# Editing an antibody against a helix-turn-helix DNA binding domain protein

Target, a helix-turn-helix DNA binding domain protein: MSEPRPIYEIAGDVKDNWSNVSPYAEPYLKAMLTLNSITNYYGQDSAKSIISYFLANAQGWRGPHARRIKAELKELIKNG

Starting antibody Fv: VH: QVQLQQSRAELARPGASVKMSCKASGYTSTIYVDQWVKQRPGQALEWIGYIFIGFGYPKNNQKFKDKATLTADKSSSTAYMQLSSLTSDDSAVYYCARVHMPVDYWGQGTTLTVSS VL: DIVLTQSPAILSVTPGDSVSLSCRASQSIYKDLHWYQQRSHESPRLLITYATKLASGIPSRFSGNGSGTDFTLNINSVETEDFGMYFCQQTYGSPLTFGGGTKLEIK

Co-folded model of the target and the binder:
């Protein structure tokens, strides 16, 4: 069982593989760049909540990298 | 419950500037993204841009880069839009919105009338 | 900019009718198409997100389908509260753009 990556590393992976980040997703992606673990907070918002909002607003991001990274994020909020 | 309260109607002369506000209440999130939208009577909505209140980074539709300036005050949960060099084409209703799909929150709109 | 063309511009119906509203994109936007309702003198309200998904609190008589360039909003058995304007919006490309709208009015 592999240890989850820091959220900011996953967010960097998103930036590297989503060339035109949606304006509706971009604020949550920017918040994720400041987070380490699923137990972190950005202000009063939990990392779980931020990732959930990112995923809801990233439904237009497609392809093998998007599927891989979204699956990783879904596992992270499921186990958190 | 979440409410976005916009400032009241504005009447302005051509060439002037106005600054509108959009204040959030009942909102528990510290991530505040206010979208700004223009609607002239009987016409489609136009996306002006947004501001990420947490970081203060506006992003404007290029069409509005010299017309609209988006700012924010985190401490009061208030976003602002300043419209400059007003013309009659700027007469419209302006909405602020926070969209967290599949949920959205909209202000009631601020009507701007520009007349000579 | 991605242009969204809505048709018809005006749709006159009697309550209880079922209707379909069209939105066509100038290029493929996949499923990045959202539908808004705007009643007279009110703010817009999200109805459908990502072409097919109901927004929170929206009655099931509303549904959406389509992908790519052709999208449809369906209203099954129109109620009196449904009259007003309907706009599509794309979030695939910047700037975000809206369609010209369809006015749903009582016959």

The site centred on the target's helical residues Pro23, Tyr24, Pro27 and Tyr28. The heavy chain covered these and reached the target's Tyr42, Asp45 and Tyr53, while the light chain shared Pro23 and Tyr24 and met the stretch from Asn57 to Arg62.

All structures here were modeled, and every binding outcome is a prediction from those models, not a measurement. Residues are numbered sequentially along each chain. Each variant was built on and compared with the baseline, the best design up to that point.

## Heavy-chain valine 33 to isoleucine, phenylalanine 55 to lysine and valine 99 to leucine; light-chain tyrosine 50 to lysine

Heavy-chain Val33 had packed against the target's Pro27, Phe55 against Lys30 and Tyr42, and Val99 against Tyr24. Light-chain Tyr50 had touched the target's Asn57 and Gln59. The variant was predicted to bind worse and was dropped. It yielded no reliable pose, so contacts could not explain the result.

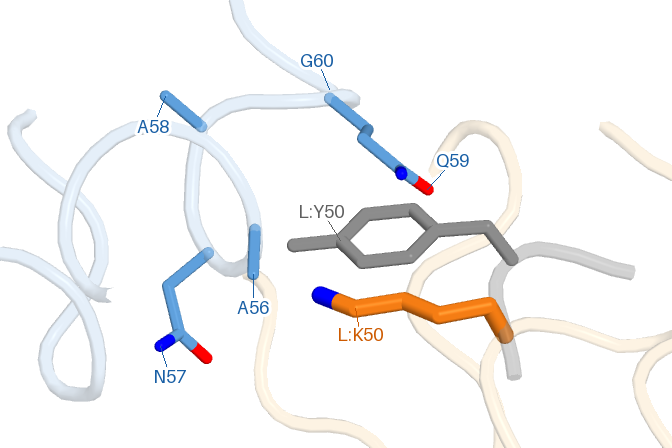
Light-chain tyrosine 50 to lysine near the target's Asn57 and Gln59, with the old side chain gray, the new one orange and target residues blue. Dashes in these pictures mark polar contacts in a single prediction; the text follows the consensus of the predictions, so the two can differ.

## Heavy-chain threonine 30 to serine, isoleucine 31 to leucine, valine 33 to isoleucine and glycine 54 to glutamate

Heavy-chain Thr30 had hydrogen-bonded to the target's Tyr42, Gln44 and Asp45, and Ile31 had nestled among Tyr28, Tyr42, Asp45 and Ile50. Val33 had rested on the target's Pro27, while Gly54 grazed Tyr42. Predicted binding was greatly improved, and this variant became the baseline.

Heavy-chain Ser30 kept only a backbone hydrogen bond to the target's Asp45, but Leu31 additionally reached Ala31, Ile33 added Tyr24, and Glu54 hydrogen-bonded to Tyr42. Fuller nonpolar packing and the new polar contact may have helped, though no edit could be credited alone.

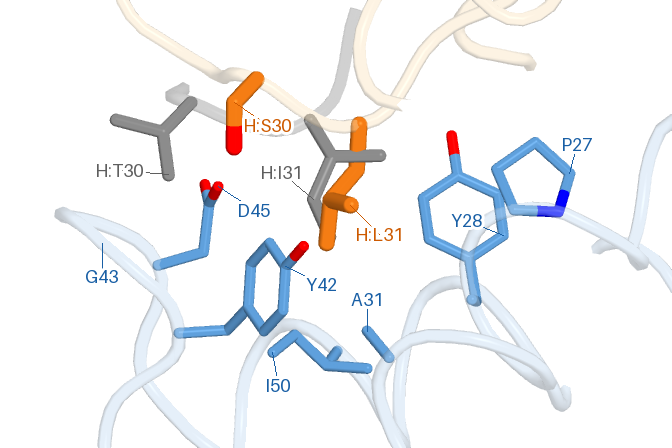
Heavy-chain isoleucine 31 to leucine and threonine 30 to serine, beside the target's Tyr28, Ala31, Tyr42, Asp45 and Ile50.

## Light-chain tyrosine 50 to phenylalanine

Light-chain Tyr50 had packed against the target's Asn57 and Gln59 and hydrogen-bonded to Asn57. The variant underperformed in silico and was set aside. Phenylalanine preserved the packing but lost the bond, suggesting that the hydroxyl mattered.

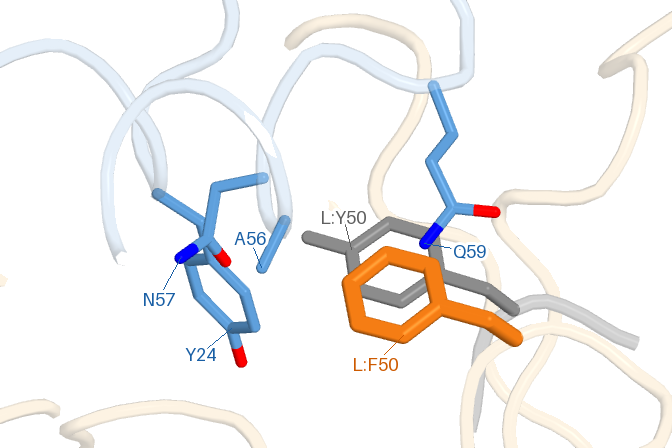
Light-chain tyrosine 50 to phenylalanine, beside the target's Asn57 and Gln59.

## Heavy-chain histidine 100 to leucine

Heavy-chain His100 had both packed against and hydrogen-bonded to the target's Tyr28 and Tyr53. Predicted binding was reduced, so histidine stayed. Leucine only brushed the target's Tyr28, and neighbouring contacts with Tyr53 and Asn57 disappeared. A flat, polar ring probably suited these tyrosines better than a branched hydrocarbon.

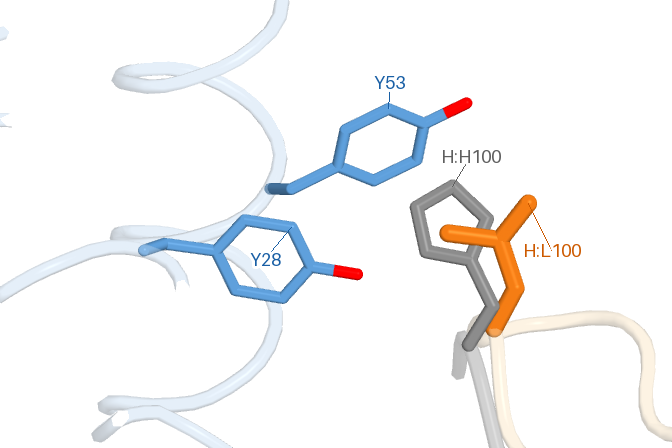
Heavy-chain histidine 100 to leucine, with the target's Tyr28 and Tyr53.

## Heavy-chain phenylalanine 52 to tyrosine, histidine 100 to glutamine and proline 102 to leucine; light-chain tyrosine 30 to asparagine

Heavy-chain Phe52 had lain against the target's Pro27 and Lys30, His100 against Tyr28 and Tyr53, and Pro102 against Tyr53. Light-chain Tyr30 had covered the target's Gly60 and Arg62. This combination was predicted to bind worse and was not kept. Heavy-chain Tyr52 retained only the target's Pro27, and the other new residues made glancing contact, so the cost may have been shared.

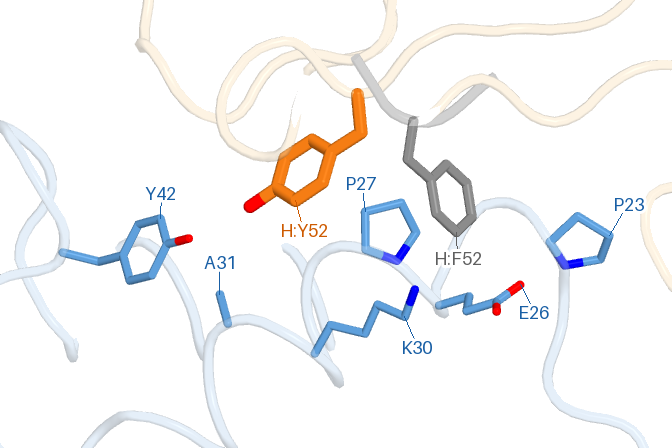
Heavy-chain phenylalanine 52 to tyrosine, near the target's Pro27 and Lys30.

## Heavy-chain tyrosine 50 to threonine

Heavy-chain Tyr50 had packed against the target's Pro23. Predicted binding fell sharply, and the baseline stood. Threonine hardly reached that proline, and salt bridges gained elsewhere did not compensate. Aromatic rings pack well against proline, and the short side chain probably could not replace that surface.

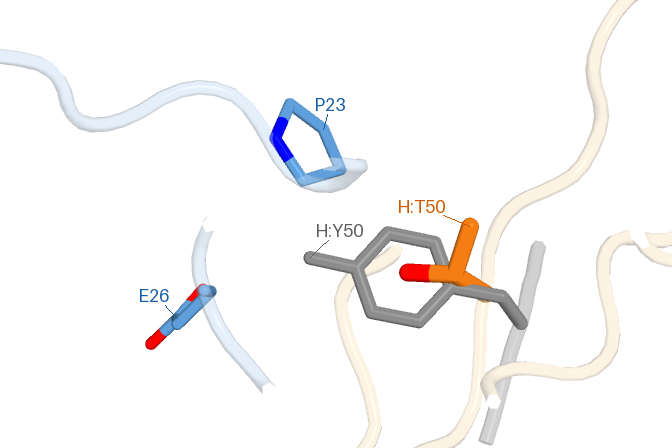
Heavy-chain tyrosine 50 to threonine, beside the target's Pro23 and Glu26.

## Heavy-chain threonine 28 to tyrosine and tyrosine 50 to threonine; light-chain lysine 31 to glutamine and aspartate 32 to glutamate

Heavy-chain Thr28 had skimmed the target's Gln44, and Tyr50 had covered Pro23. Light-chain Lys31 had grazed the target's Gln59, while Asp32 hydrogen-bonded to the Gly60 backbone. The variant underperformed badly in silico and was discarded.

Light-chain Glu32 kept that bond, Gln31 made no lasting contact, and heavy-chain Tyr28 remained peripheral. Heavy-chain Thr50 did pack against the target's Pro23 here, but its earlier showing alone made it the likeliest culprit.

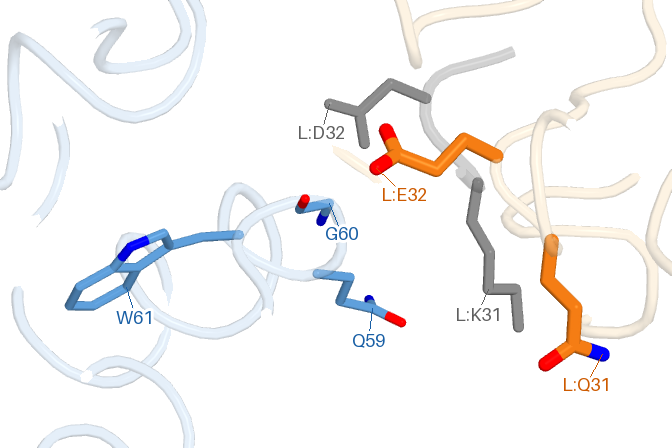
Light-chain aspartate 32 to glutamate and lysine 31 to glutamine, near the target's Gln59 and Gly60.

## Heavy-chain leucine 31 to tyrosine and tyrosine 32 to histidine

Heavy-chain Leu31 had sat among the target's Tyr28, Ala31, Tyr42, Asp45 and Ile50, while Tyr32 lightly touched Pro27. The pair was predicted to bind far worse and was dropped. No dependable pose emerged. Tyrosine may have been too bulky for the leucine's niche, but neither edit was tried alone.

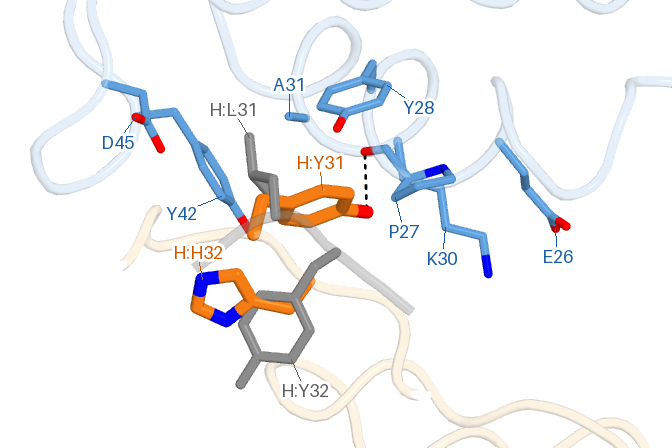
Heavy-chain leucine 31 to tyrosine and tyrosine 32 to histidine, with the target's Pro27, Tyr28, Ala31 and Tyr42.

## Heavy-chain histidine 100 to glutamine and methionine 101 to arginine

Heavy-chain His100 had bridged the target's Tyr28 and Tyr53. Met101 had packed against the target's Tyr24 and used its backbone to hydrogen-bond to Asn57. Predicted binding was greatly reduced, and neither edit was kept.

Heavy-chain Gln100 still bonded to the target's Tyr28 but no longer to Tyr53, and Arg101 retained Tyr24 but lost the Asn57 bond. Placing a charge in this aromatic patch may have added to the cost.

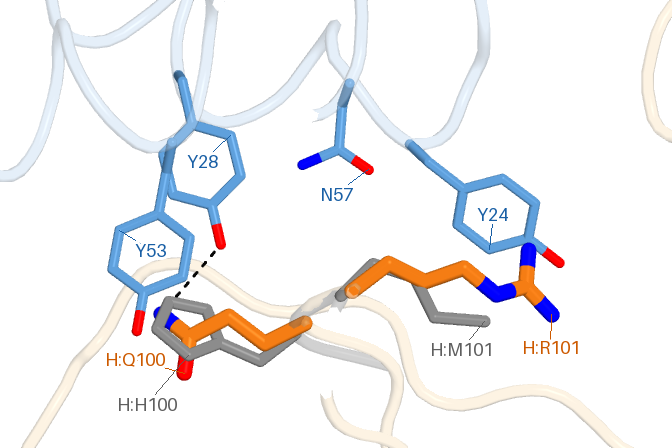
Heavy-chain methionine 101 to arginine and histidine 100 to glutamine, among the target's Tyr24, Tyr28, Tyr53 and Asn57.

## Light-chain leucine 96 to phenylalanine

Light-chain Leu96 had packed against the target's Tyr24. The variant was predicted to bind worse, so leucine remained. Phenylalanine also reached the target's Pro23, yet heavy-chain His100 lost its hydrogen bond to Tyr53. The larger ring may have nudged the interface out of alignment.

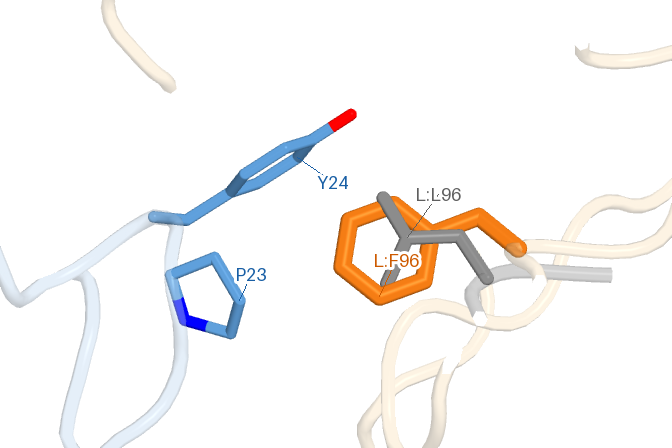
Light-chain leucine 96 to phenylalanine, beside the target's Pro23 and Tyr24.

## Light-chain tyrosine 92 to serine and serine 94 to alanine

Light-chain Tyr92 had only brushed the target's Asn20 and Gly60, and Ser94 had made no consistent contact. The variant outperformed the baseline in silico and replaced it. Neither new residue steadily touched the target, so contacts did not explain the gain.

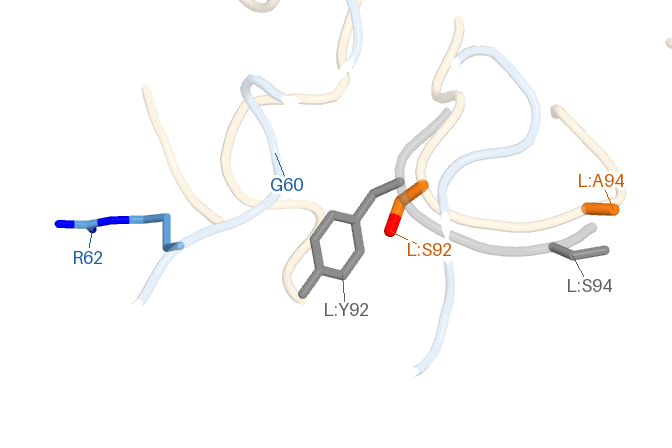
Light-chain tyrosine 92 to serine and serine 94 to alanine, with the target's Gly60 and Arg62.

## Heavy-chain phenylalanine 55 to glutamine; light-chain tyrosine 30 to phenylalanine

Heavy-chain Phe55 had leaned on the target's Lys30, and light-chain Tyr30 on Gly60 and Arg62. Predicted binding was reduced, and both edits were dropped. Heavy-chain Gln55 hydrogen-bonded to the target's Tyr42, but Glu54 lost its own bond there, while light-chain Phe30 merely grazed Gly60. The variant apparently traded one bond for another while giving up aromatic packing.

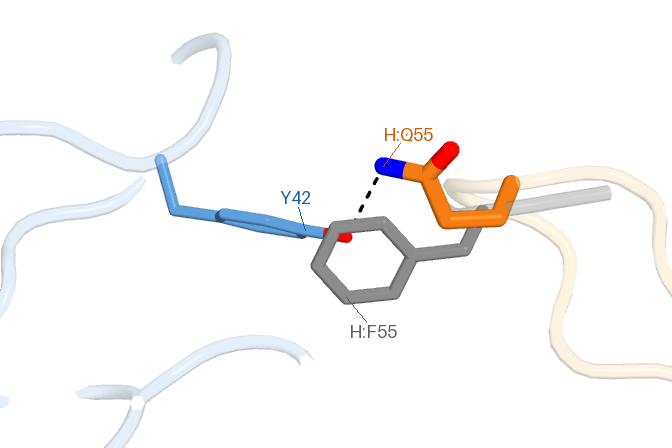
Heavy-chain phenylalanine 55 to glutamine near the target's Tyr42, with the old binder laid onto the new pose.

## Light-chain histidine 34 to phenylalanine and tyrosine 50 to lysine

Light-chain His34 had skimmed the target's Tyr24, while Tyr50 engaged Asn57 and Gln59. This variant was predicted to bind much worse and was set aside. Light-chain Phe34 packed against the target's Tyr24, but heavy-chain Met101 lost that contact, and light-chain Lys50 scarcely reached Ala56 and Asn57. Crowding, the missing tyrosine or both may have been responsible.

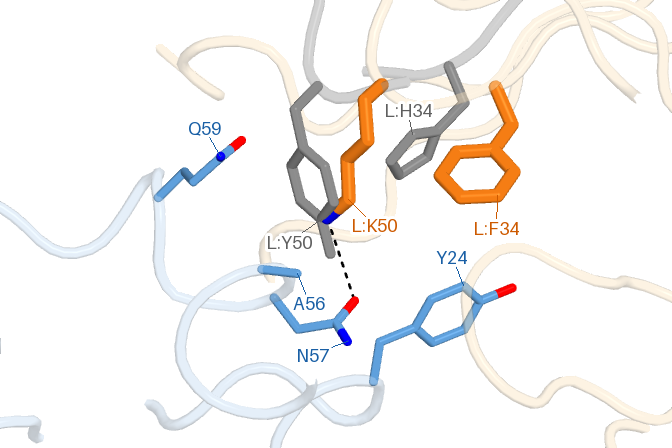
Light-chain tyrosine 50 to lysine and histidine 34 to phenylalanine, near the target's Tyr24, Ala56, Asn57 and Gln59.

## Heavy-chain phenylalanine 52 to leucine

Heavy-chain Phe52 had packed against the target's Glu26, Pro27 and Lys30. Predicted binding was improved, making this the new baseline. Leucine kept the same partners, and heavy-chain Tyr50 and Tyr57 gained packing against the target's Glu26. The smaller side chain probably let its neighbours settle closer to the helix.

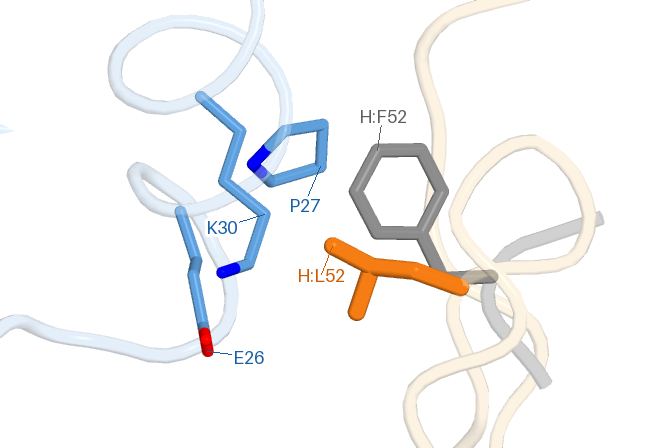
Heavy-chain phenylalanine 52 to leucine, against the target's Glu26, Pro27 and Lys30.

## Light-chain threonine 91 to valine

Light-chain Thr91 had packed against the target's Tyr24 and hydrogen-bonded through its backbone to Ser22. Predicted binding was essentially unchanged, and threonine stayed. The similarly shaped valine preserved both contacts, suggesting that the hydroxyl contributed little.

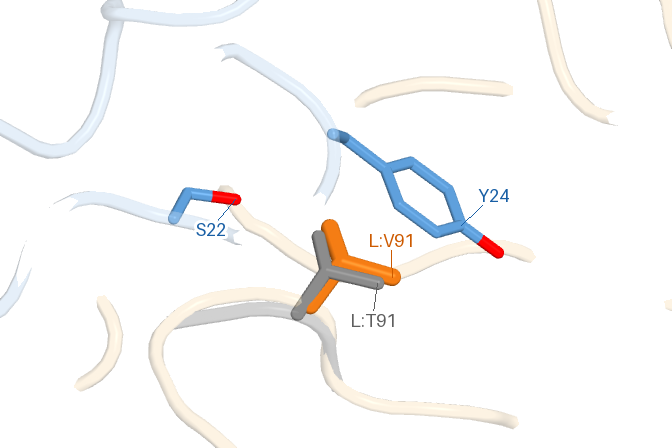
Light-chain threonine 91 to valine, beside the target's Ser22 and Tyr24.

## Heavy-chain proline 102 to glycine

Heavy-chain Pro102 had made only slight contact with the target's Tyr53. The variant underperformed in silico and was not kept. Glycine had no steady contact, heavy-chain Val99 and Met101 left the target's Tyr24, and His100 lost its bond to Tyr53. Proline had probably braced the loop for its neighbours.

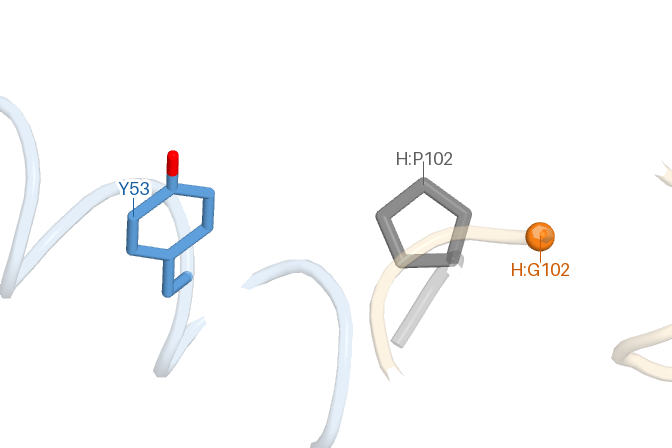
Heavy-chain proline 102 to glycine, near the target's Tyr53.

## The final design and what the target wants

The best design overall came from heavy-chain phenylalanine 52 to leucine. It also carried heavy-chain Ser30, Leu31, Ile33 and Glu54 and light-chain Ser92 and Ala94. Its modeled interface was confident, and it was predicted to bind far better than the start.

Final sequence: VH: QVQLQQSRAELARPGASVKMSCKASGYTSSLYIDQWVKQRPGQALEWIGYILIEFGYPKNNQKFKDKATLTADKSSSTAYMQLSSLTSDDSAVYYCARVHMPVDYWGQGTTLTVSS VL: DIVLTQSPAILSVTPGDSVSLSCRASQSIYKDLHWYQQRSHESPRLLITYATKLASGIPSRFSGNGSGTDFTLNINSVETEDFGMYFCQQTSGAPLTFGGGTKLEIK

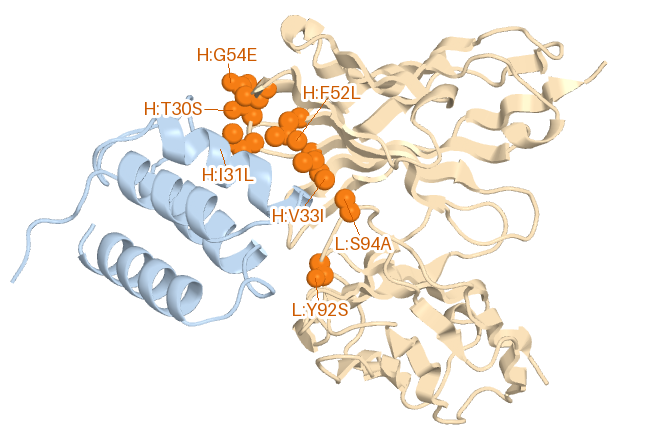
The whole final complex, with the target pale blue, the binder pale orange and side chains that differ from the start as orange spheres.

The predictions favored closely fitted nonpolar packing along the target's Pro23-to-Ala31 helix, using heavy-chain Tyr50 and the smaller leucine at heavy-chain 52 and light-chain 96. Heavy-chain Leu31, Ile33 and Glu54, the last bonding to the target's Tyr42, were favored only as a group with Ser30.

They also favored rings able to hydrogen-bond: heavy-chain His100 for the target's Tyr28 and Tyr53, and light-chain Tyr50 for Asn57. Heavy-chain Pro102 appeared to supply rigidity, while light-chain 91 accepted threonine or valine.

The changes to avoid, by these predictions, were shortening heavy-chain Tyr50, removing the polar groups of heavy-chain His100 or light-chain Tyr50, loosening the loop at heavy-chain 102, and adding bulky light-chain rings beside the target's Tyr24.